FliT is a small helical chaperone of bacterial flagellar assembly, and the version targeted here came from Burkholderiaceae. The binder was an antibody Fv, numbered sequentially along each of its VH and VL chains.

Target sequence: MNSPLELFSYYEAIAAVTARMLNAARSDDWNQLFKLQTEYERLIDEIRPIDARVVLDEPGRQTKHDLIRRILDNDAGIRELASPRIARLSALIASDRQTRALHDMYGMKPIRN

Starting Fv: VH: QVQLQESGAELVRPGASVKLSCKASGYTFTSYAINWVKQRPGQGLEWIGNIYPGNGNTNYNQKFKDKATLTVDKSSNTAYIQLSSPTSEDSAVYYCTRGPSGEAYWGQGTTLTVSA VL: DIQLTQSPALMSASPGEKVTMTCSASSSIGRVYWYQQKPRSSPKPWIYLTYNLQSGVPARFSGSGSGTSYSLTISSMEAEDAATYYCQQLSSDPPTFGGGTKLELK

A model of the two together, with the target as the first chain:
Amino acid sequence: MNSPLELFSYYEAIAAVTARMLNAARSDDWNQLFKLQTEYERLIDEIRPIDARVVLDEPGRQTKHDLIRRILDNDAGIRELASPRIARLSALIASDRQTRALHDMYGMKPIRN
Amino acid sequence: QVQLQESGAELVRPGASVKLSCKASGYTFTSYAINWVKQRPGQGLEWIGNIYPGNGNTNYNQKFKDKATLTVDKSSNTAYIQLSSPTSEDSAVYYCTRGPSGEAYWGQGTTLTVSA
Amino acid sequence: DIQLTQSPALMSASPGEKVTMTCSASSSIGRVYWYQQKPRSSPKPWIYLTYNLQSGVPARFSGSGSGTSYSLTISSMEAEDAATYYCQQLSSDPPTFGGGTKLELK
Repeated sequence: MNSPLELFSYYEAIAAVTARMLNAARSDDWNQLFKLQTEYERLIDEIRPIDARVVLDEPGRQTKHDLIRRILDNDAGIRELASPRIARLSALIASDRQTRALHDMYGMKPIRN
Repeated sequence: QVQLQESGAELVRPGASVKLSCKASGYTFTSYAINWVKQRPGQGLEWIGNIYPGNGNTNYNQKFKDKATLTVDKSSNTAYIQLSSPTSEDSAVYYCTRGPSGEAYWGQGTTLTVSA
Repeated sequence: DIQLTQSPALMSASPGEKVTMTCSASSSIGRVYWYQQKPRSSPKPWIYLTYNLQSGVPARFSGSGSGTSYSLTISSMEAEDAATYYCQQLSSDPPTFGGGTKLELK
């Protein structure tokens, strides 16, 4: 079944962008992090309608969960590095909105029991 | 540091099933999909399919679903592509890849020649 | 399947010239990926997510575009940039590649 590949490509892209954001934070390259934040926001906005319409089987749901876990782990690392600086707070607020969107997509899919 | 090491060139007769390998190193094998890509000499690139080693999930290009079978061996960090009933149209270089939606890596390619 | 049409199929540029090549999709896609391939070598990942340079790619390269039209630009040609460049989409199943643009040093 190849219909979920669009969804997976977007989750993989988001995982890649958040990994680059984490590396930028580790290197104190906050200008790069802010540029990547814009791309992250766009990808989240693009994936949302795709995620809403794609129906996954059990292997597909596991793949989606694994990709989202990677994204959330990257986000947690970024937040940990950003907490001591005021310039980072606006990036954390926007990232928090994107992170809640991912949690909502994750939580809404397994509505059964 | 990330490396995808592919098996050596193969010469096979039509109909003789063949299995190509791709050994991954330098990263957590189960965390990233492995893709397979075909390139015929002087021609473009075709995506064959991918496999997620952590759960074994596969996705195939419909063109290749009856030709290619993708598997992994997690204990050896190795991905495989098996080609059934090869014909001269299957003569190509076969690449395994990680990516491309981020830091991406390609193996060196395995040349398969199917000779009648 | 989404067809990616790369143009021109063949082009030449002198050192220092600006180079732009295009990748046109048969329908709207979200992001493209670019590869550089030299003879007797595997394709090298070059640009991902339309805009982002892979590690080690010189800053003279950039990517742009949206919808059905995407471009790879070299701000100032260097001899080492002579290669075939491929674009790829992952937005629609199956993922597909363009036919390539061969860039030669003039």

The site was a largely helical surface, with the small, nonpolar Leu5, Ala13 and Pro59 alongside the polar Thr63 and the charged Glu46 and Arg70. Throughout, binder residues carry a VH or VL label, and unlabeled residues belong to FliT. All structures and binding effects described here were computed, not measured in a laboratory.

## Trial 1: VL Y33V

After VL Y33V, predicted binding remained comparable to that of the starting design. Neither the tyrosine nor the smaller valine at this CDR-L1 position touched FliT consistently, which probably explained the indifference. VH Tyr52 gained a contact with Glu12 without evident benefit, and the change was not kept.

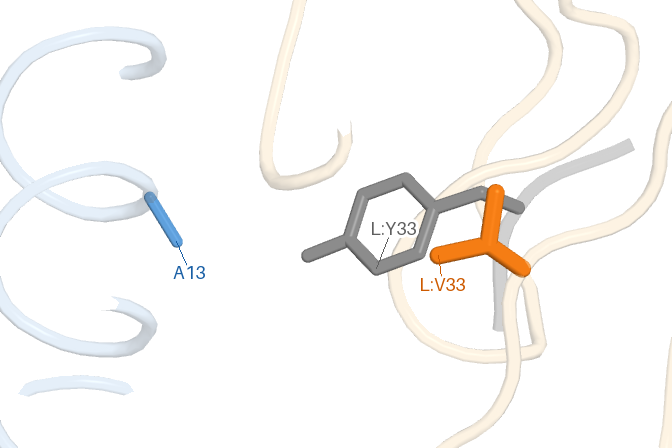
VL Y33V near Ala13, with the old side chain in gray, the new one in orange and the target in blue. Dashes in these pictures mark polar contacts in a single prediction; a bond that most other predictions lack is treated as absent in the text.

## Trial 2: VH N59S

According to the prediction, the VH N59S variant bound no differently from the running best. In CDR-H2, VH Asn59 had rested against Leu5, whereas the shorter serine made no lasting contact. That contact seemed dispensable, perhaps because VH Trp47 and VL Pro95 also covered Leu5. The asparagine stayed.

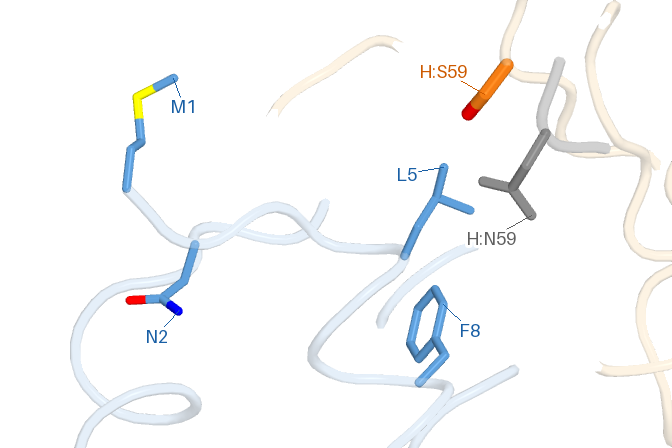
VH N59S beside Met1, Asn2, Leu5 and Phe8.

## Trial 3: VH N57D

When VH N57D was modeled, the complex was greatly destabilized. VH Asn57, also in CDR-H2, had lain against Pro59, but the variant could not be placed reliably on FliT. Aspartate has nearly the same shape as asparagine, so the likely problem was chemical: it put a negative charge beside a nonpolar ring and removed a hydrogen-bond donor. The change was dropped.

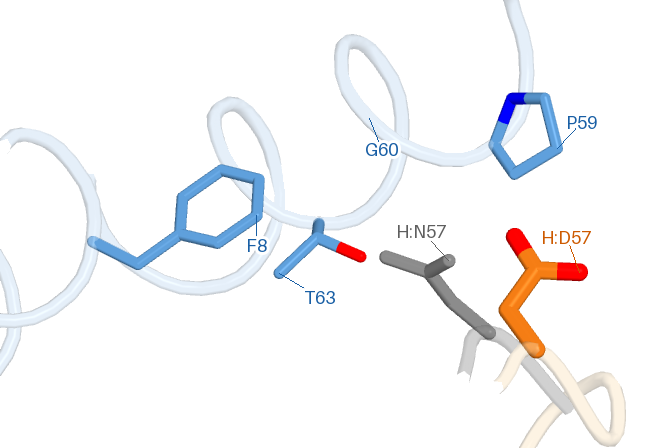
VH N57D laid onto the earlier pose, near Phe8, Pro59, Gly60 and Thr63.

## Trial 4: VH S31G and S101L

The pairing of VH S31G and S101L was predicted to be destabilizing for binding. In CDR-H1, VH Gly31 kept the backbone hydrogen bond to Arg70. In CDR-H3, VH Ser101 had touched Ala13, and the bulkier leucine reached Ser9 and Tyr10 as well.

The Fv shifted, gaining hydrogen bonds from VH Ala33 to Glu12 and from VH Asn57 to the Pro59 backbone, plus a salt bridge between VH Glu103 and Arg20. These added contacts did not explain the loss, and neither change could be blamed individually. Both were discarded.

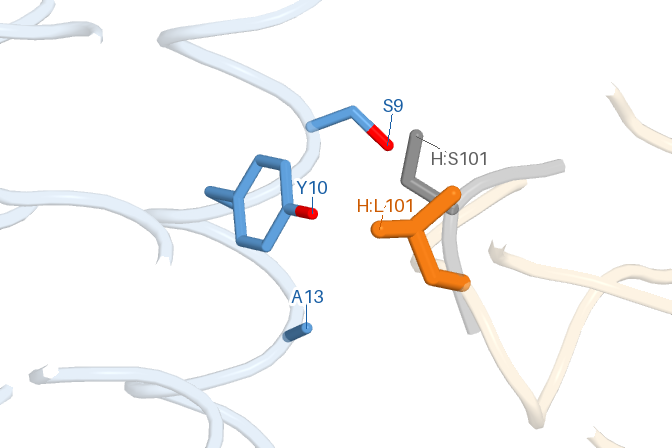
VH S101L against Ser9, Tyr10 and Ala13, with the old binder laid onto the new pose.

## Trial 5: VL R31L

For VL R31L, the computed verdict was a loss. This CDR-L1 arginine had formed a salt bridge with Glu46, while leucine leaned on Glu6 and Tyr10. New hydrogen bonds joined VL Asn52 to Arg42 and the VL Ser91 backbone to that of Ser3, but apparently did not compensate. A positive charge seemed better suited to these acidic surroundings, and the arginine was retained.

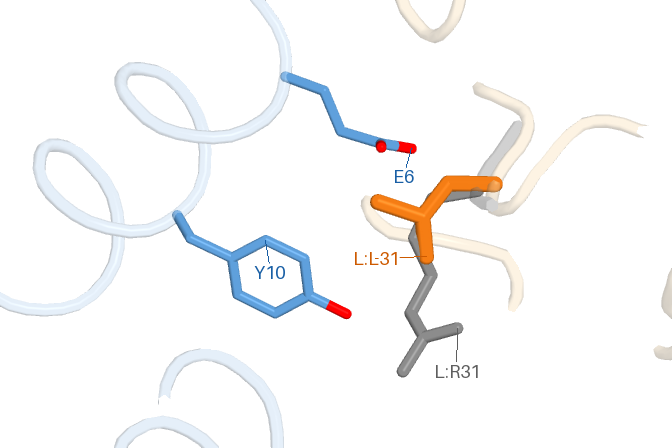
VL R31L near Glu6 and Tyr10, with the old binder laid onto the new pose.

## Trial 6: VH G102L

The VH G102L variant was expected to be a much worse binder than the running best. This CDR-H3 glycine had only grazed Ala16, and with leucine no dependable binding arrangement emerged. A branched, nonpolar side chain may have fitted poorly so near the charged Arg20. The change was rejected.

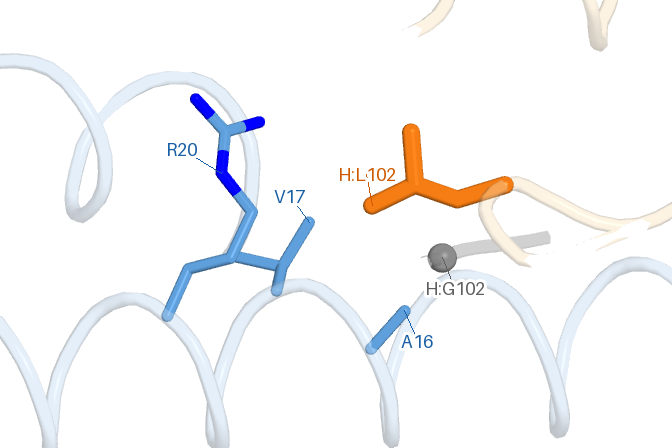
VH G102L near Ala16, Val17 and Arg20.

## Trial 7: VH G102R

Predicted binding improved after VH G102R. Where glycine had offered almost nothing, arginine lay along Ala13 and Val17 and formed a salt bridge with Glu39, despite approaching the like-charged Arg20. Its neighbors engaged too: the VH Pro100 backbone hydrogen-bonded to Ser9, VH Ser101 bonded to the Ala13 backbone, and VH Glu103 met Ala16.

Size alone therefore could not explain the leucine result. Arginine probably suited the spot because its flexible stem could cross a nonpolar patch and deliver a charge to the acid beyond. This variant became the running best.

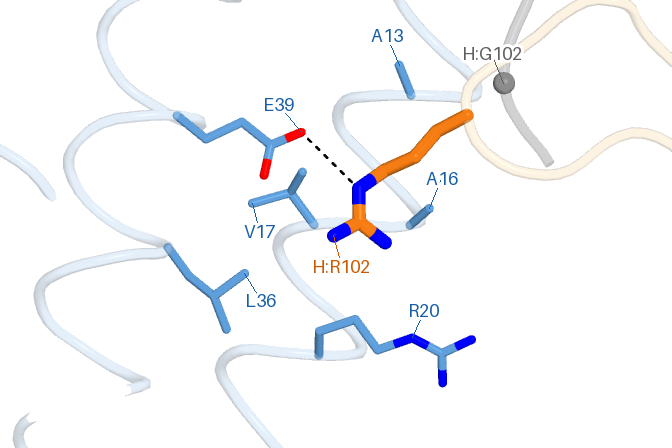
VH G102R among Ala13, Ala16, Val17, Arg20, Leu36 and Glu39, with the old binder laid onto the new pose.

## Trial 8: VL N52L

According to the prediction, the VL N52L variant bound far worse than the running best. VL Asn52 in CDR-L2 had been hydrogen-bonded to Arg42, a bond that a leucine side chain cannot make. Its loss may have contributed to the variant's uncertain placement on FliT. The asparagine was kept.

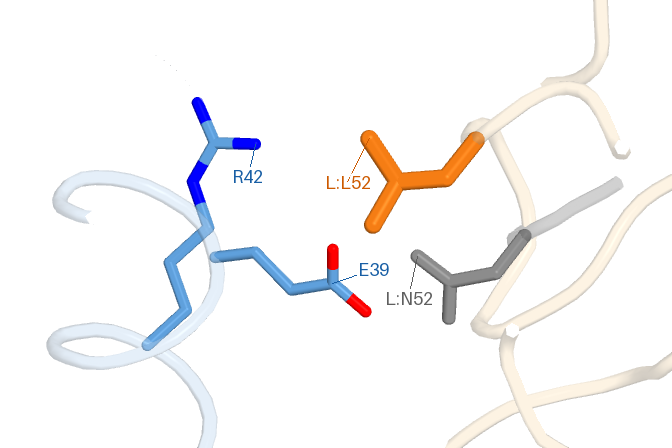
VL N52L near Glu39 and Arg42.

## Trial 9: VH S31Y

When VH S31Y was modeled, the complex was stabilized. In the running best, VH Ser31 made only glancing contact with Arg70. Tyrosine restored the backbone hydrogen bond and also lay against the arginine, plausibly because a broad aromatic ring pairs well with that long, flat-tipped side chain. The change was carried forward alongside VH G102R.

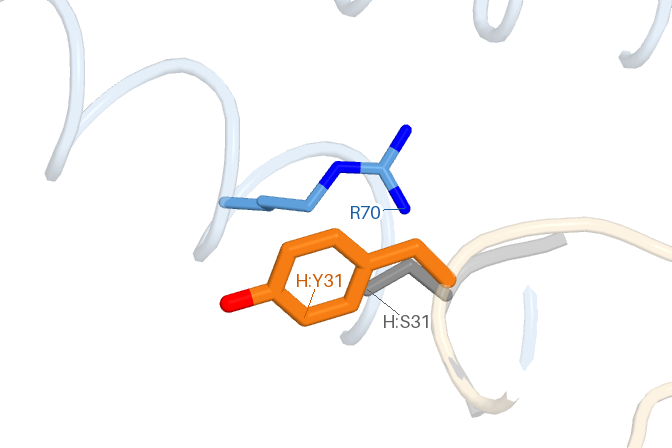
VH S31Y beside Arg70, with the old binder laid onto the new pose.

## Trial 10: VH P100S

The VH P100S change was predicted to be strongly destabilizing for binding. VH Pro100 had made a backbone hydrogen bond to Ser9, and the serine variant had no well-defined position on the target. Serine has the backbone atoms to make that bond too, so a loosening of CDR-H3 in this sequence context was a likelier cause. The running best stood.

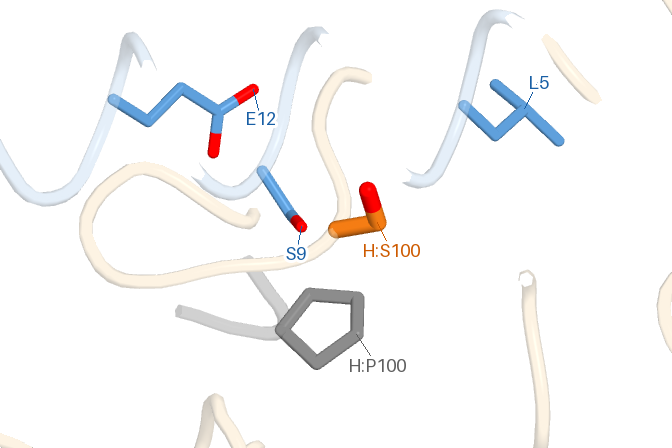
VH P100S near Leu5, Ser9 and Glu12.

## Trial 11: VH G99K and S101A

For VH G99K with S101A, the computed verdict was a large loss. VH Gly99 had just brushed Glu12, while VH Ser101 had hydrogen-bonded to the backbone of Ser9 and Ala13. The variant gave no trustworthy complex, and this trial could not separate the added lysine from the missing hydroxyl. Neither change was adopted.

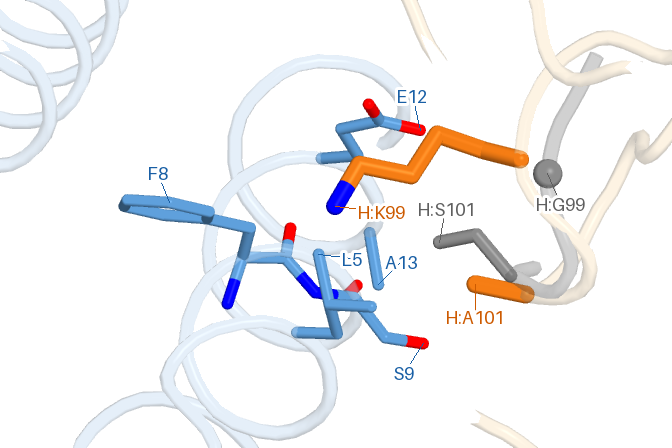
VH G99K and S101A laid onto the earlier pose, near Leu5, Phe8, Ser9, Glu12 and Ala13.

## Trial 12: VH S101A and VL N52L

The variant combining VH S101A and VL N52L was expected to be a far worse binder than the running best. It removed the polar groups that had bonded VH Ser101 to the target backbone and VL Asn52 to Arg42. Its placement was unreliable, and either change could have been responsible. Both were set aside.

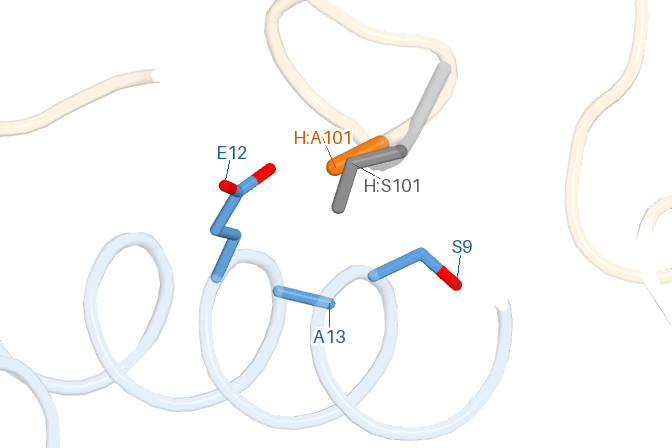
VH S101A, one of the paired changes, near Ser9, Glu12 and Ala13.

## Trial 13: VH S101A

Predicted binding deteriorated sharply after VH S101A alone, and again no credible complex emerged. Alanine lacks only serine's hydroxyl, which suggested that the bonds to the Ser9 and Ala13 backbone anchored this version of the loop. This change could have accounted for both preceding losses, leaving the effect of VH G99K unknown. The serine stayed.

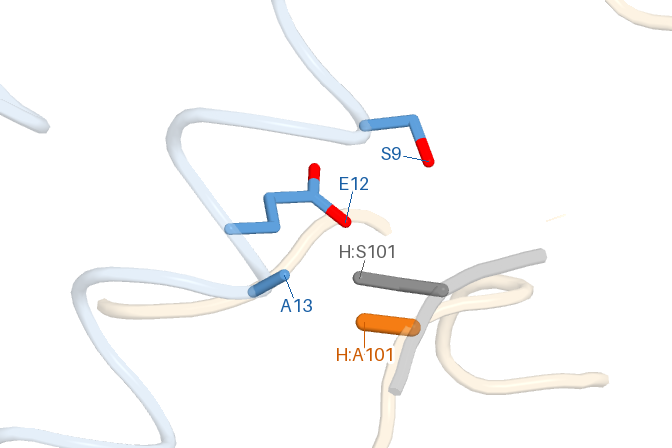
VH S101A near Ser9, Glu12 and Ala13.

## Trial 14: VL N52L

According to the prediction, VL N52L, now tried with VH Tyr31 present, bound worse than the running best, though less drastically than before. Leucine gave up the hydrogen bond to Arg42 and merely skimmed Arg42 and Leu43. VL Tyr51 moved against Arg42 and hydrogen-bonded to Glu46, apparently without making up the difference. Asparagine was again retained.

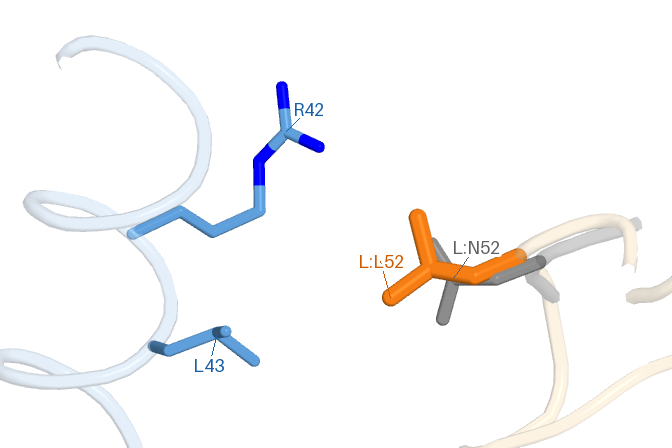
VL N52L beside Arg42 and Leu43.

## Trial 15: VH G99K and P100S

When VH G99K and P100S were modeled together, the complex was greatly stabilized. VH Lys99 touched Glu12 only lightly, as glycine had. VH Ser100 lay against Glu12 and Ala13, replacing proline's bond to Ser9. In CDR-H1, VH Tyr32 settled onto Ala15 and Ala16, and the VH Ala33 backbone bonded to Glu12. Meanwhile, VH Tyr31 lost its hydrogen bond to Arg70, and VH Ser101 lost its earlier bonds to the target backbone.

VH P100S had been harmful alone and VH G99K was never tried alone, so the credit went to the pair. With no lysine salt bridge evident, the gain may have come from reshaping CDR-H3 and reseating the loops. Both changes were kept.

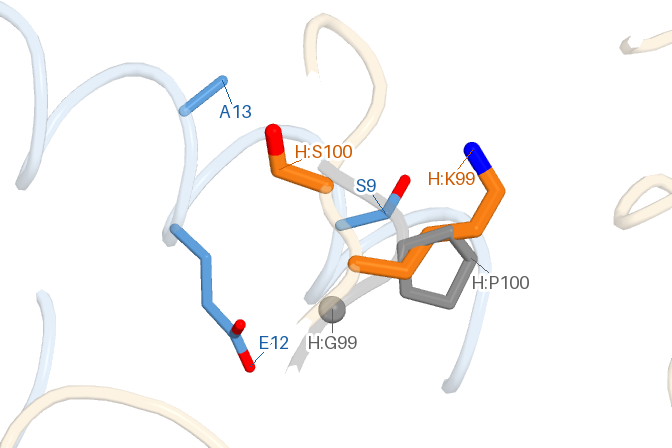
VH G99K and P100S near Ser9, Glu12 and Ala13.

## What the predictions favored

The best design carried VH S31Y, G99K, P100S and G102R, with VL unchanged. It was predicted to bind far better than the start, through a confidently modeled interface.

Final Fv: VH: QVQLQESGAELVRPGASVKLSCKASGYTFTYYAINWVKQRPGQGLEWIGNIYPGNGNTNYNQKFKDKATLTVDKSSNTAYIQLSSPTSEDSAVYYCTRKSSREAYWGQGTTLTVSA VL: DIQLTQSPALMSASPGEKVTMTCSASSSIGRVYWYQQKPRSSPKPWIYLTYNLQSGVPARFSGSGSGTSYSLTISSMEAEDAATYYCQQLSSDPPTFGGGTKLELK

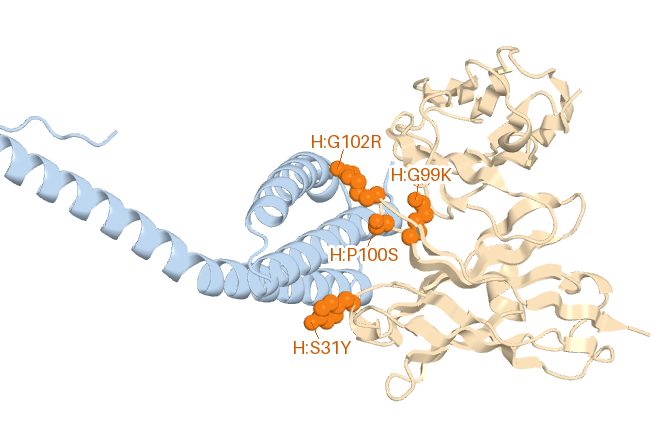
The final complex, with FliT in pale blue, the Fv in pale orange and the changed side chains as orange spheres.

The predictions favored a close fit along the helix from Ser9 to Ala16, supplied by VH Tyr32, the VH Ala33 backbone and small serines at VH 100 and 101, with VH Ser100 accompanied by VH Lys99. Around this center, they favored complementary charges. In the final model, VH Arg102 reached Glu39 and Glu46, VH Glu103 paired with Arg20, and VL Arg31 paired with Glu6. An aromatic side chain at VH 31 suited Arg70, and neutral amides at VH 55 and 57 hydrogen-bonded around Thr63. VH Trp47 and VL Pro95 gave Leu5 nonpolar cover, while VL 33 and VH 59 tolerated the smaller residues tried.

The changes to avoid, by these predictions, were aspartate at VH 57, alanine at VH 101, serine at VH 100 on its own, and leucine at VH 102, VL 31 or VL 52. FliT appeared to reward well-placed polar groups and loop shape more than added hydrophobic bulk.